# Reading a minibinder's interface with a DUF3368 protein

The surface this binder covers is mostly helical, edged by loops and a stretch of strand, with greasy side chains lying among charged ones. It belongs to a DUF3368 domain-containing protein from Chloroflexota.

Target sequence: MSAVSNASPLIALARIGRFTLLHDLFDYILVPVAVWQEVVAQGTDRPGSAECEAAADAGWLECQAIQDTWAATLLQAHLGPGESEVIVLARESSAEWLLMDDDLGRAYALRLGLPVKGTVGILVAASHAGLIQDLQEALDALRLEGFRISDHLYSRVLREARHAGLG

Starting binder, 64 residues in three helices: NERLEEFKALLYELKRELKRKGESIDGLPGEYEEQLEEIFYLLDFGDREEQKEYMKEFNKILPD

Backbone model:
């Protein structure tokens, strides 16, 4: 089982000290070259850089180049390089999930029949799996670190979590 | 079920607004950002089976 991740979920989870949720939930993470460049090569000493390198050294994260560069070029008419390569790599690798926060990128993935999950969805899934005890605390940490979640959506996520018994 | 019905309702409202303005959703995350935010955050509660249903509804409402 594998997931292909864009930069935003990697950086966001690293910022709140919960990067290893990616291993626990998805087992194996693929990142395309564009994402590796953004987070690791160009992001030295920033959140996610050391975490991605450590995960690669530990064998549960891999940087993998896409083969279909034409498809990525077509997608780049609308999307950034990272989002474009994530979508192509997910199709090439038959990944079970795409991890992405960009709304337009998520729309393209859904249109192509590729399941997507954002950073908030990763935290919700982790809470369902018993990997985090306090979903509100995790969301608060995410917002404090600058991840954009509207007040309306924040309240909604917590309301739905309480009805499902997630706390 | 409840989340799916809400997802459908949000997509229907977006489609209706686009038709009123004579616009297409392709490339429009800016103007409809709030509506898209809510639509896509409903996906964050879904497992793979729920996502399949959301994909079907999304493609009915928002193809080119």
């Amino acid at each position: 089982m594998s997931a292909v991740s864009n930069a935003s979920p990697l950086i966001a989870l690293a910022r709140i000290g919960r990067f290893t949720l990616l291993h626990d939930l998805f087992d194996y993470i693929l990142v395309p070259v564009a994402v590796w460049q953004e987070v690791v090569a160009q992001g030295t000493d920033r959140p996610g850089s050391a975490e991605c390198e450590a995960a690669a050294d530990a064998g549960w994260l891999e940087c993998q180049a896409i083969q279909d560069t034409w498809a990525a070029t077509l997608l780049q008419a609308h999307l950034g390089p990272g989002e474009s390569e994530v979508i192509v790599l997910a199709r090439e690798s038959s990944a079970e999930w795409l991890l992405m926060d960009d709304d337009l990128g998520r729309a393209y993935a859904l249109r192509l029949g590729l399941p997507v999950k954002g950073t908030v969805g990763i935290l919700v899934a982790a809470s369902h799996a018993g990997l985090i005890q306090d979903l509100q605390e995790a969301l608060d940490a995410l917002r404090l670190e600058g991840f954009r979640i509207s007040d309306h959506l924040y309240s909604r996520v917590l309301r739905e979590a309480r009805h499902a018994g997630l706390g | 079920n409840e989340r799916l019905e809400e997802f459908k309702a949000l997509l229907y409202e977006l489609k209706r607004e686009l038709k009123r303005k004579g616009e297409s959703i392709d490339g429009l995350p800016g103007e409809y950002e709030e509506q898209l935010e809510e639509i896509f955050y409903l996906l964050d509660f879904g497992d793979r089976e729920e996502q399949k249903e959301y994909m079907k509804e999304f493609n009915k409402i928002l193809p080119d």

Nothing here is measured; every structure and every effect on binding is predicted. Each design makes substitutions in the baseline, the best binder so far, and is compared with it.

## D44I

Imagine a binder differing from the start only by D44I. How would its affinity compare? Lower, by prediction. Asp44, on the binder's second helix, forms a salt bridge with the target's Arg106 and a hydrogen bond to its Gly118 backbone. Isoleucine's side chain can do neither, which probably explains why this design cannot be placed reliably.

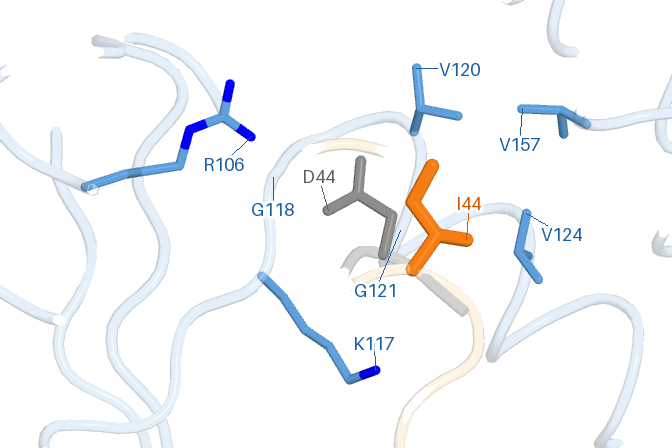
D44I near target Arg106 and Gly118, with the old side chain gray, the new one orange and target residues blue. These views use one predicted model apiece and draw its polar contacts as dashes; the text follows the consensus of the predictions, so the two can differ.

## E6H, E37Q and L42R

Is the E6H, E37Q, L42R variant a weaker or stronger partner? Weaker, the model suggests, and its position is uncertain. In the baseline, Glu6 pairs with the target's Arg156, Leu42 grazes that arginine, and Glu37 rests on target Leu153. Removing acids and adding a base near Arg156 may be unwelcome, though no single substitution can be blamed.

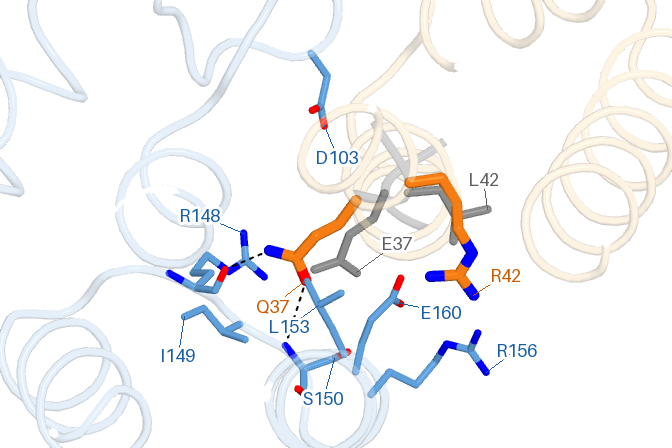
E37Q and L42R with target Leu153, Arg156 and Glu160.

## N59T

What's the binding verdict on N59T? No real change is predicted. Asn59, on the third helix, only brushes the target's Leu110 and Arg111. Threonine settles against Arg111, apparently to little effect, so the starting design remains the baseline.

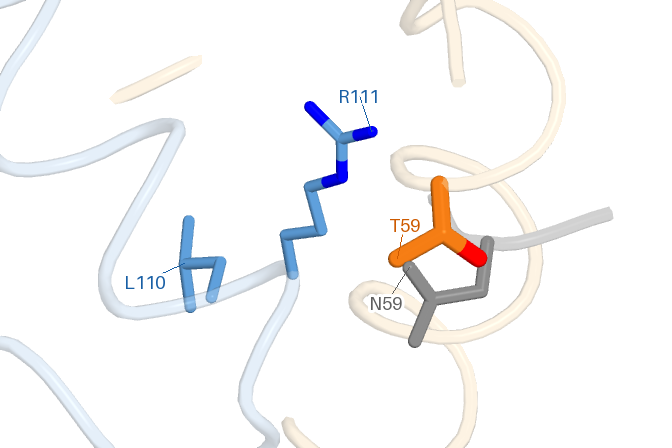
N59T beside target Leu110 and Arg111.

## R48L

Suppose the only difference is R48L. Where does affinity go? Up, in the prediction. Arg48, on the third helix, lies against the target's Trp97 and pairs with its Glu96. Leucine gives up that salt bridge and packs on Trp97 and Pro115, while binder residues 51, 55 and 59 gain contacts too. These two rings seem to suit a compact hydrophobic neighbor. R48L enters the baseline.

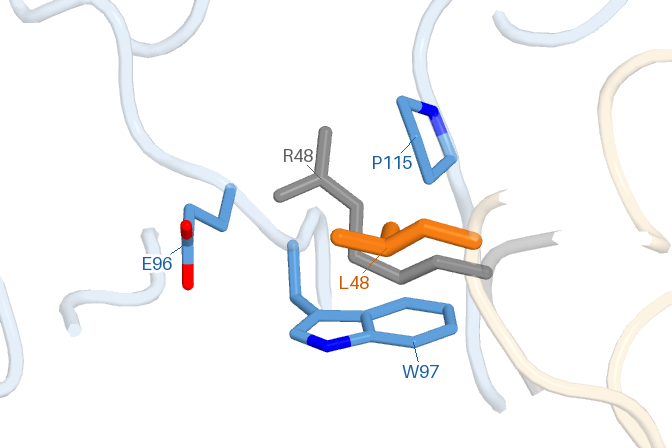
R48L with target Glu96, Trp97 and Pro115.

## E38K, L48M and Q51K

Do E38K, L48M and Q51K make a weaker or stronger partner? Much weaker, as computed, with no dependable placement. E38K turns a salt-bridge partner of the target's Arg156 into a like charge. The other substitutions alter both residues covering target Trp97 and Pro115, including Gln51, which hydrogen-bonds to the target's Val116 backbone. Any of them could contribute.

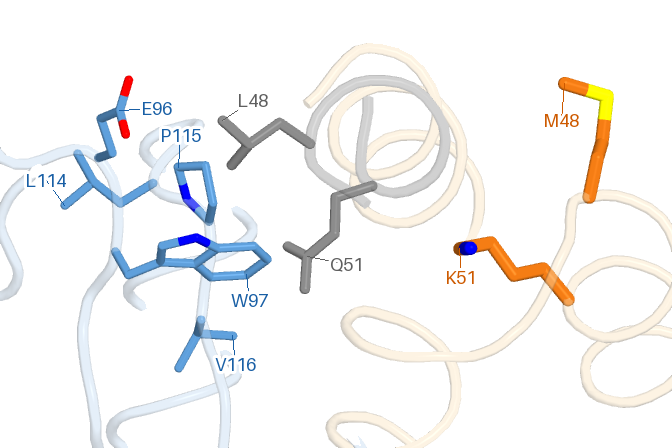
Q51K and L48M, overlaid on the baseline pose, near target Trp97, Pro115 and Val116.

## E6Q and Q51I

What's the verdict on E6Q with Q51I? Far weaker predicted binding, again without a trustworthy pose. Glutamine lacks the charge that Glu6, on the first helix, offers the target's Arg156. Isoleucine cannot copy Gln51's hydrogen bond, and its branched shape may fit poorly. Their effects cannot be separated here.

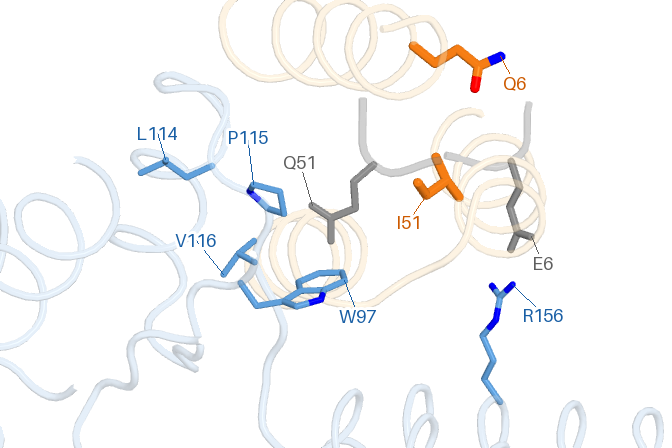
Q51I and E6Q, overlaid on the baseline pose, with target Trp97, Val116 and Arg156.

## E6S, L43Q and L62V

Picture the baseline with E6S, L43Q and L62V. How does its affinity compare? It is predicted to fall, and the binding position is unclear. Serine removes Glu6's charge, glutamine puts a polar group where Leu43 meets the target's Leu110, and valine shortens a tail residue that skims target Arg111. Every design lacking Glu6 has lost ground, but always with other substitutions alongside.

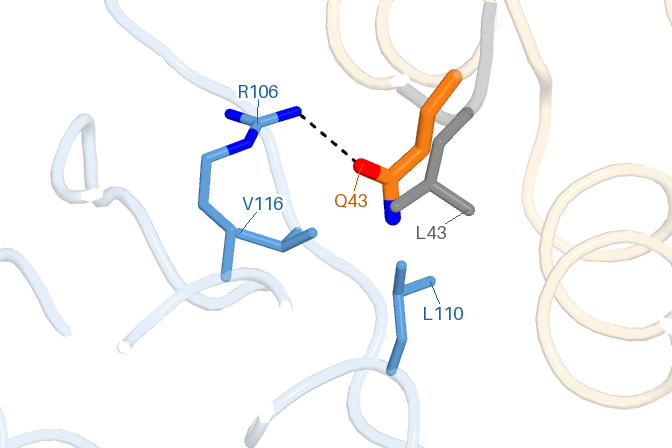
L43Q near target Arg106, Leu110 and Val116.

## D44I on the Leu48 baseline

With Leu48 present, is the D44I variant weaker or stronger? Far weaker, the calculation says, and it cannot be positioned with confidence. Here Asp44 engages the target's Lys117 as well as Arg106, Gly118 and Gly121. A hydrocarbon side chain would leave the arginine and the Gly118 backbone without their polar partner.

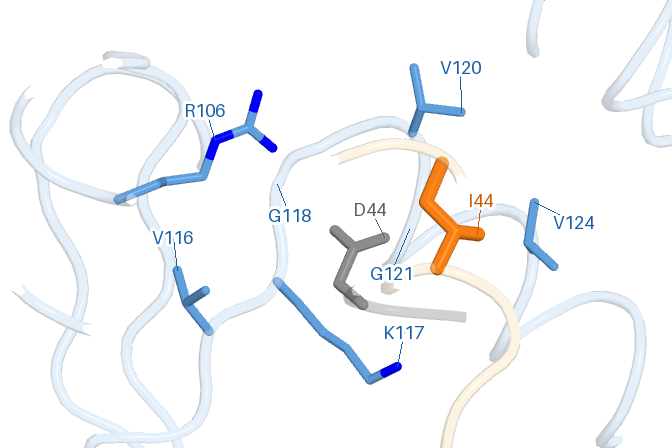
D44I among target Arg106, Lys117, Gly118 and Gly121.

## E33K, F40M and L43G

And the verdict on E33K, F40M and L43G together? Predicted binding is about the same. Lys33 loses Glu33's salt bridge to the target's Arg148, and Gly43 loses Leu43's contact with target Leu110. Met40 reproduces Phe40's packing on target Asp103, Arg106, Ala107 and Leu110. Meanwhile the binder's Arg3 gains a salt bridge to target Glu160, so gains may offset losses. The baseline stays.

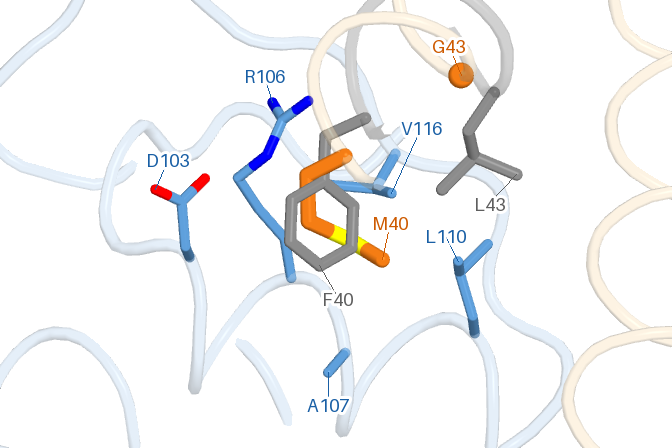
F40M and L43G with target Asp103, Arg106, Ala107 and Leu110.

## L62M

Imagine changing only L62M. What happens to affinity? The model puts it higher. Both side chains, in the binder's tail, make just a glancing contact with the target's Arg111, so local contacts do not explain the gain. Farther off, the binder's Arg3 and Tyr41 both reach target Glu160, perhaps reflecting a shift in seating. Met62 is carried forward.

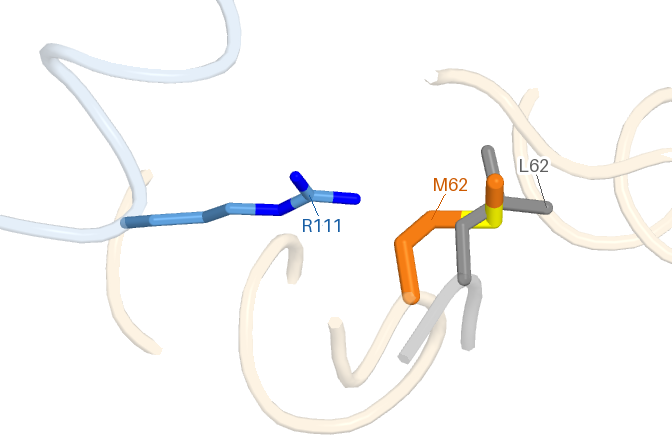
L62M beside target Arg111.

## Y41M and Q51A

Is the Y41M, Q51A variant a weaker or stronger partner? Weaker, by prediction. Tyr41, on the second helix, spans the target's Leu153, Arg156, Val157 and Glu160, hydrogen-bonding to the last; methionine keeps only Leu153 and Arg156. Ala51 still touches target Trp97 but loses Pro115 and the Val116 hydrogen bond. Either loss might matter.

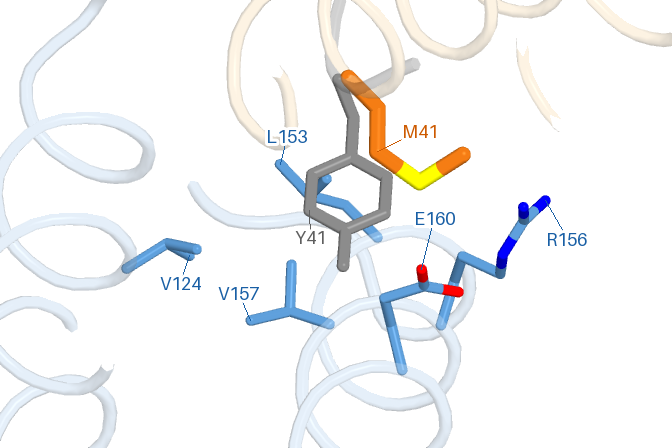
Y41M with target Leu153, Arg156, Val157 and Glu160.

## E37S and M55I

What's the verdict on E37S with M55I? Favorable, with stronger binding expected. Ser37 gives up Glu37's hydrogen bonds to the target's Ser150 and its packing on Leu153, and merely brushes target Asp103. Ile55 covers the same target residues as methionine: Leu110, Gly113, Leu114 and Pro115. A stiffer side chain on that patch might help, as might less negative charge near Asp103. Both substitutions join the baseline, with the credit undivided.

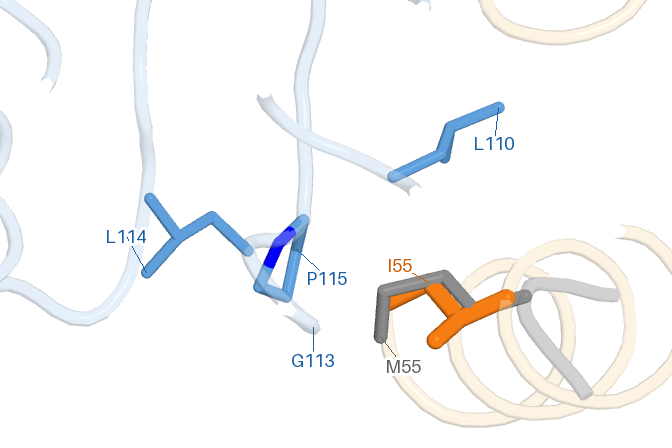
M55I against target Leu110, Gly113, Leu114 and Pro115.

## Y41M

Now take Y41M alone. How would affinity compare? Roughly unchanged, as modelled. In this baseline Tyr41 packs on the target's Leu153 and Arg156 and hydrogen-bonds to the arginine. Methionine loses that bond but keeps the packing and adds target His152. The ring seems dispensable here, though the changed baseline prevents us from pinning the earlier loss on Q51A. Tyr41 stays.

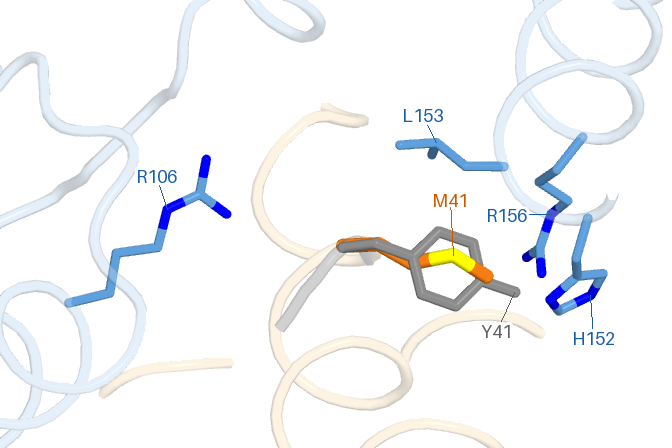
Y41M with target His152, Leu153 and Arg156.

## R3H

Does R3H give a weaker or stronger partner? A weaker one, the prediction indicates. Arg3, on the first helix, forms a salt bridge with the target's Glu160. Histidine, shorter and mostly neutral, manages only a hydrogen bond, suggesting that the positive charge matters.

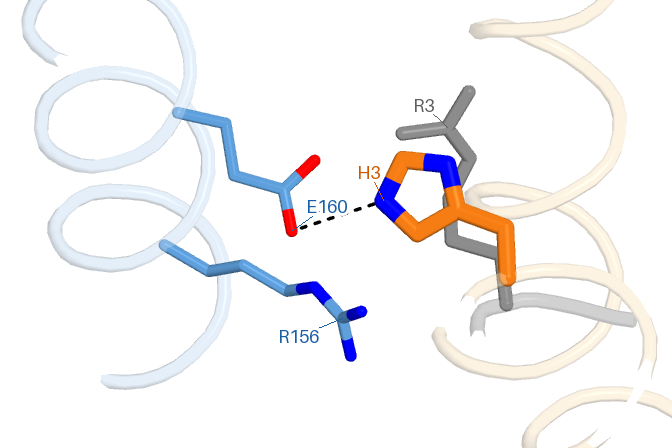
R3H near target Arg156 and Glu160.

## F40T

What's the verdict on F40T? Unfavorable: computed binding weakens. Threonine keeps the backbone hydrogen bond to the target's Arg106 and adds a hydrogen bond to Asp103, but loses Phe40's packing on those two residues, Ala107 and Leu110. Since methionine preserves that packing, this second-helix position seems to need hydrophobic bulk more than another polar bond.

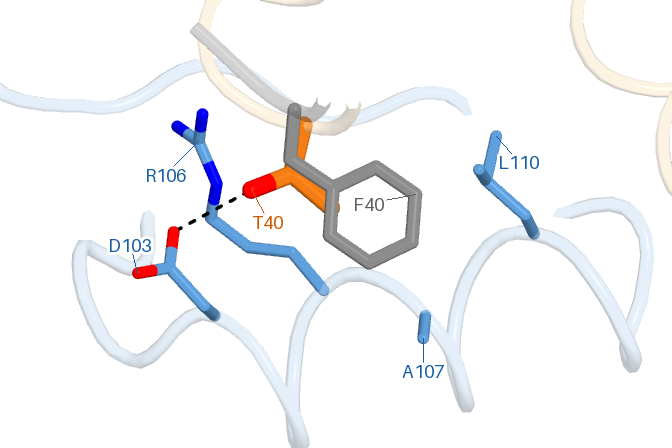
F40T with target Asp103, Arg106, Ala107 and Leu110.

## D44H

Imagine D44H as the sole change. How does affinity compare? It is predicted to be far lower, and no reliable pose emerges. Histidine can hydrogen-bond, but it has no negative charge for the target's Arg106 and may be too bulky beside Val120 and Gly121. Together with the isoleucine results, this points to a need for a small acid.

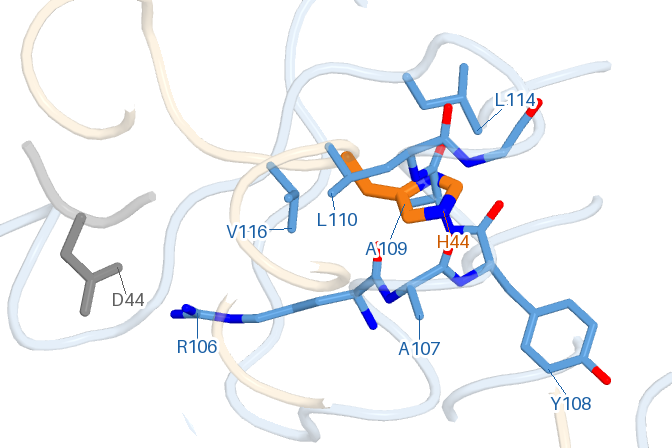
D44H, overlaid on the baseline pose, near target Arg106, Leu110 and Val116.

## I25L, F40M and Q51S

Are I25L, F40M and Q51S together weaker or stronger? Stronger, according to the model. Leu25, in a loop, touches the target's Leu104 and Arg111 only lightly, much as isoleucine does. Met40 keeps Phe40's contacts, and the binder's Ser37 gains a hydrogen bond to target Asp103. Ser51 retains target Trp97 but drops Pro115 and the Val116 hydrogen bond, so those contacts appear optional here. The source of the gain is unclear, and all three substitutions are kept.

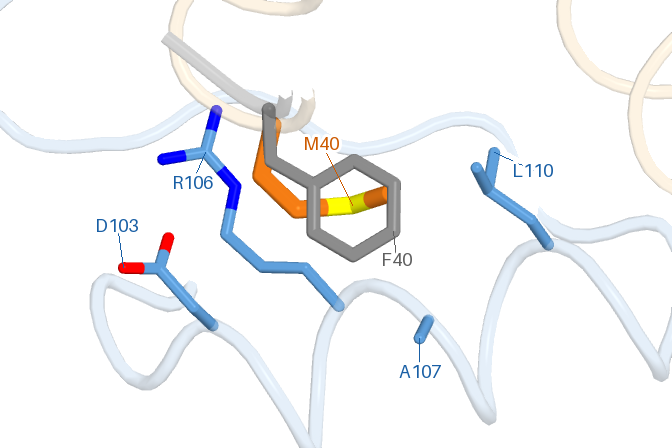
F40M against target Asp103, Arg106, Ala107 and Leu110.

## M62L

What's the verdict on M62L? Much weaker binding is predicted. Met62 has no lasting contact with the target, whereas leucine packs on its Arg111; elsewhere, the binder's Asp44 loses a hydrogen bond to the target's Gly121 backbone. These changes hardly explain so large a drop, but its direction agrees with the earlier preference for methionine.

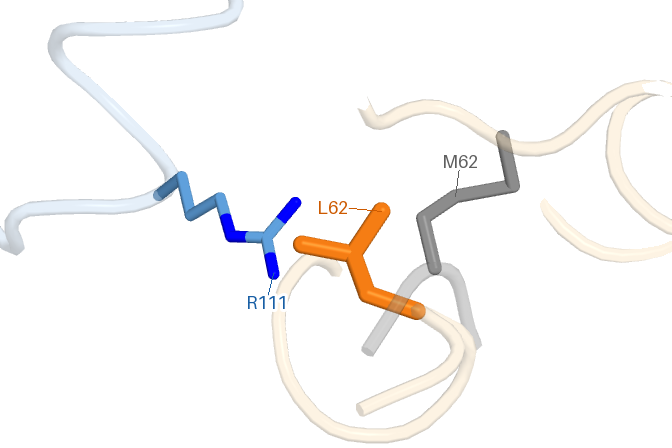
M62L beside target Arg111.

## What this target asks of a binder

The best design carries I25L, E37S, F40M, R48L, Q51S, M55I and L62M. It is predicted to bind far better than the start, with a confidently modelled interface.

Final binder: NERLEEFKALLYELKRELKRKGESLDGLPGEYEEQLSEIMYLLDFGDLEESKEYIKEFNKIMPD

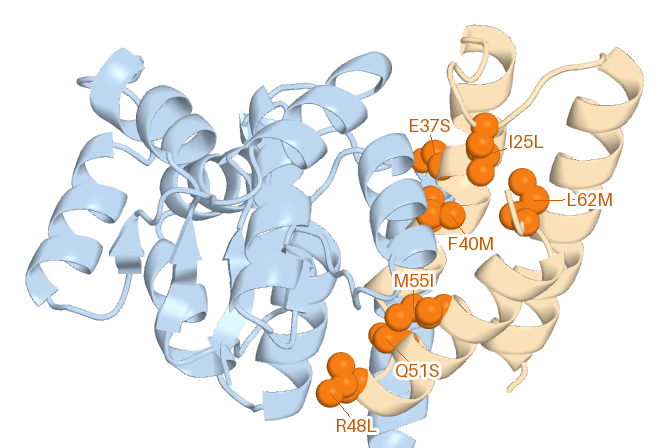
The final complex, with the target pale blue, the binder pale orange and side chains that differ from the start as orange spheres.

The predictions favor a small acid at binder position 44, facing the target's Arg106 and the backbone of Gly118 and Gly121. They favor Arg3 opposite target Glu160 and, less certainly, Glu6 opposite target Arg156.

Around these charges, they favor hydrophobic cover: methionine or phenylalanine at binder position 40 over target Ala107 and Leu110, leucine at 48 on target Trp97 and Pro115, and isoleucine or methionine at 55 along target Leu110 to Pro115. The binder's Phe45 and Phe58 also pack on the target, and its Asp26 pairs with target Arg111, though none of these is varied. Position 41 accepts tyrosine or methionine, and 62 prefers methionine for reasons the contacts leave open.

The predictions argue against isoleucine or histidine at 44, threonine at 40, histidine at 3 and leucine at 62. Adding positive charge near the target's Arg156 also looks risky, although that evidence comes only from combined substitutions.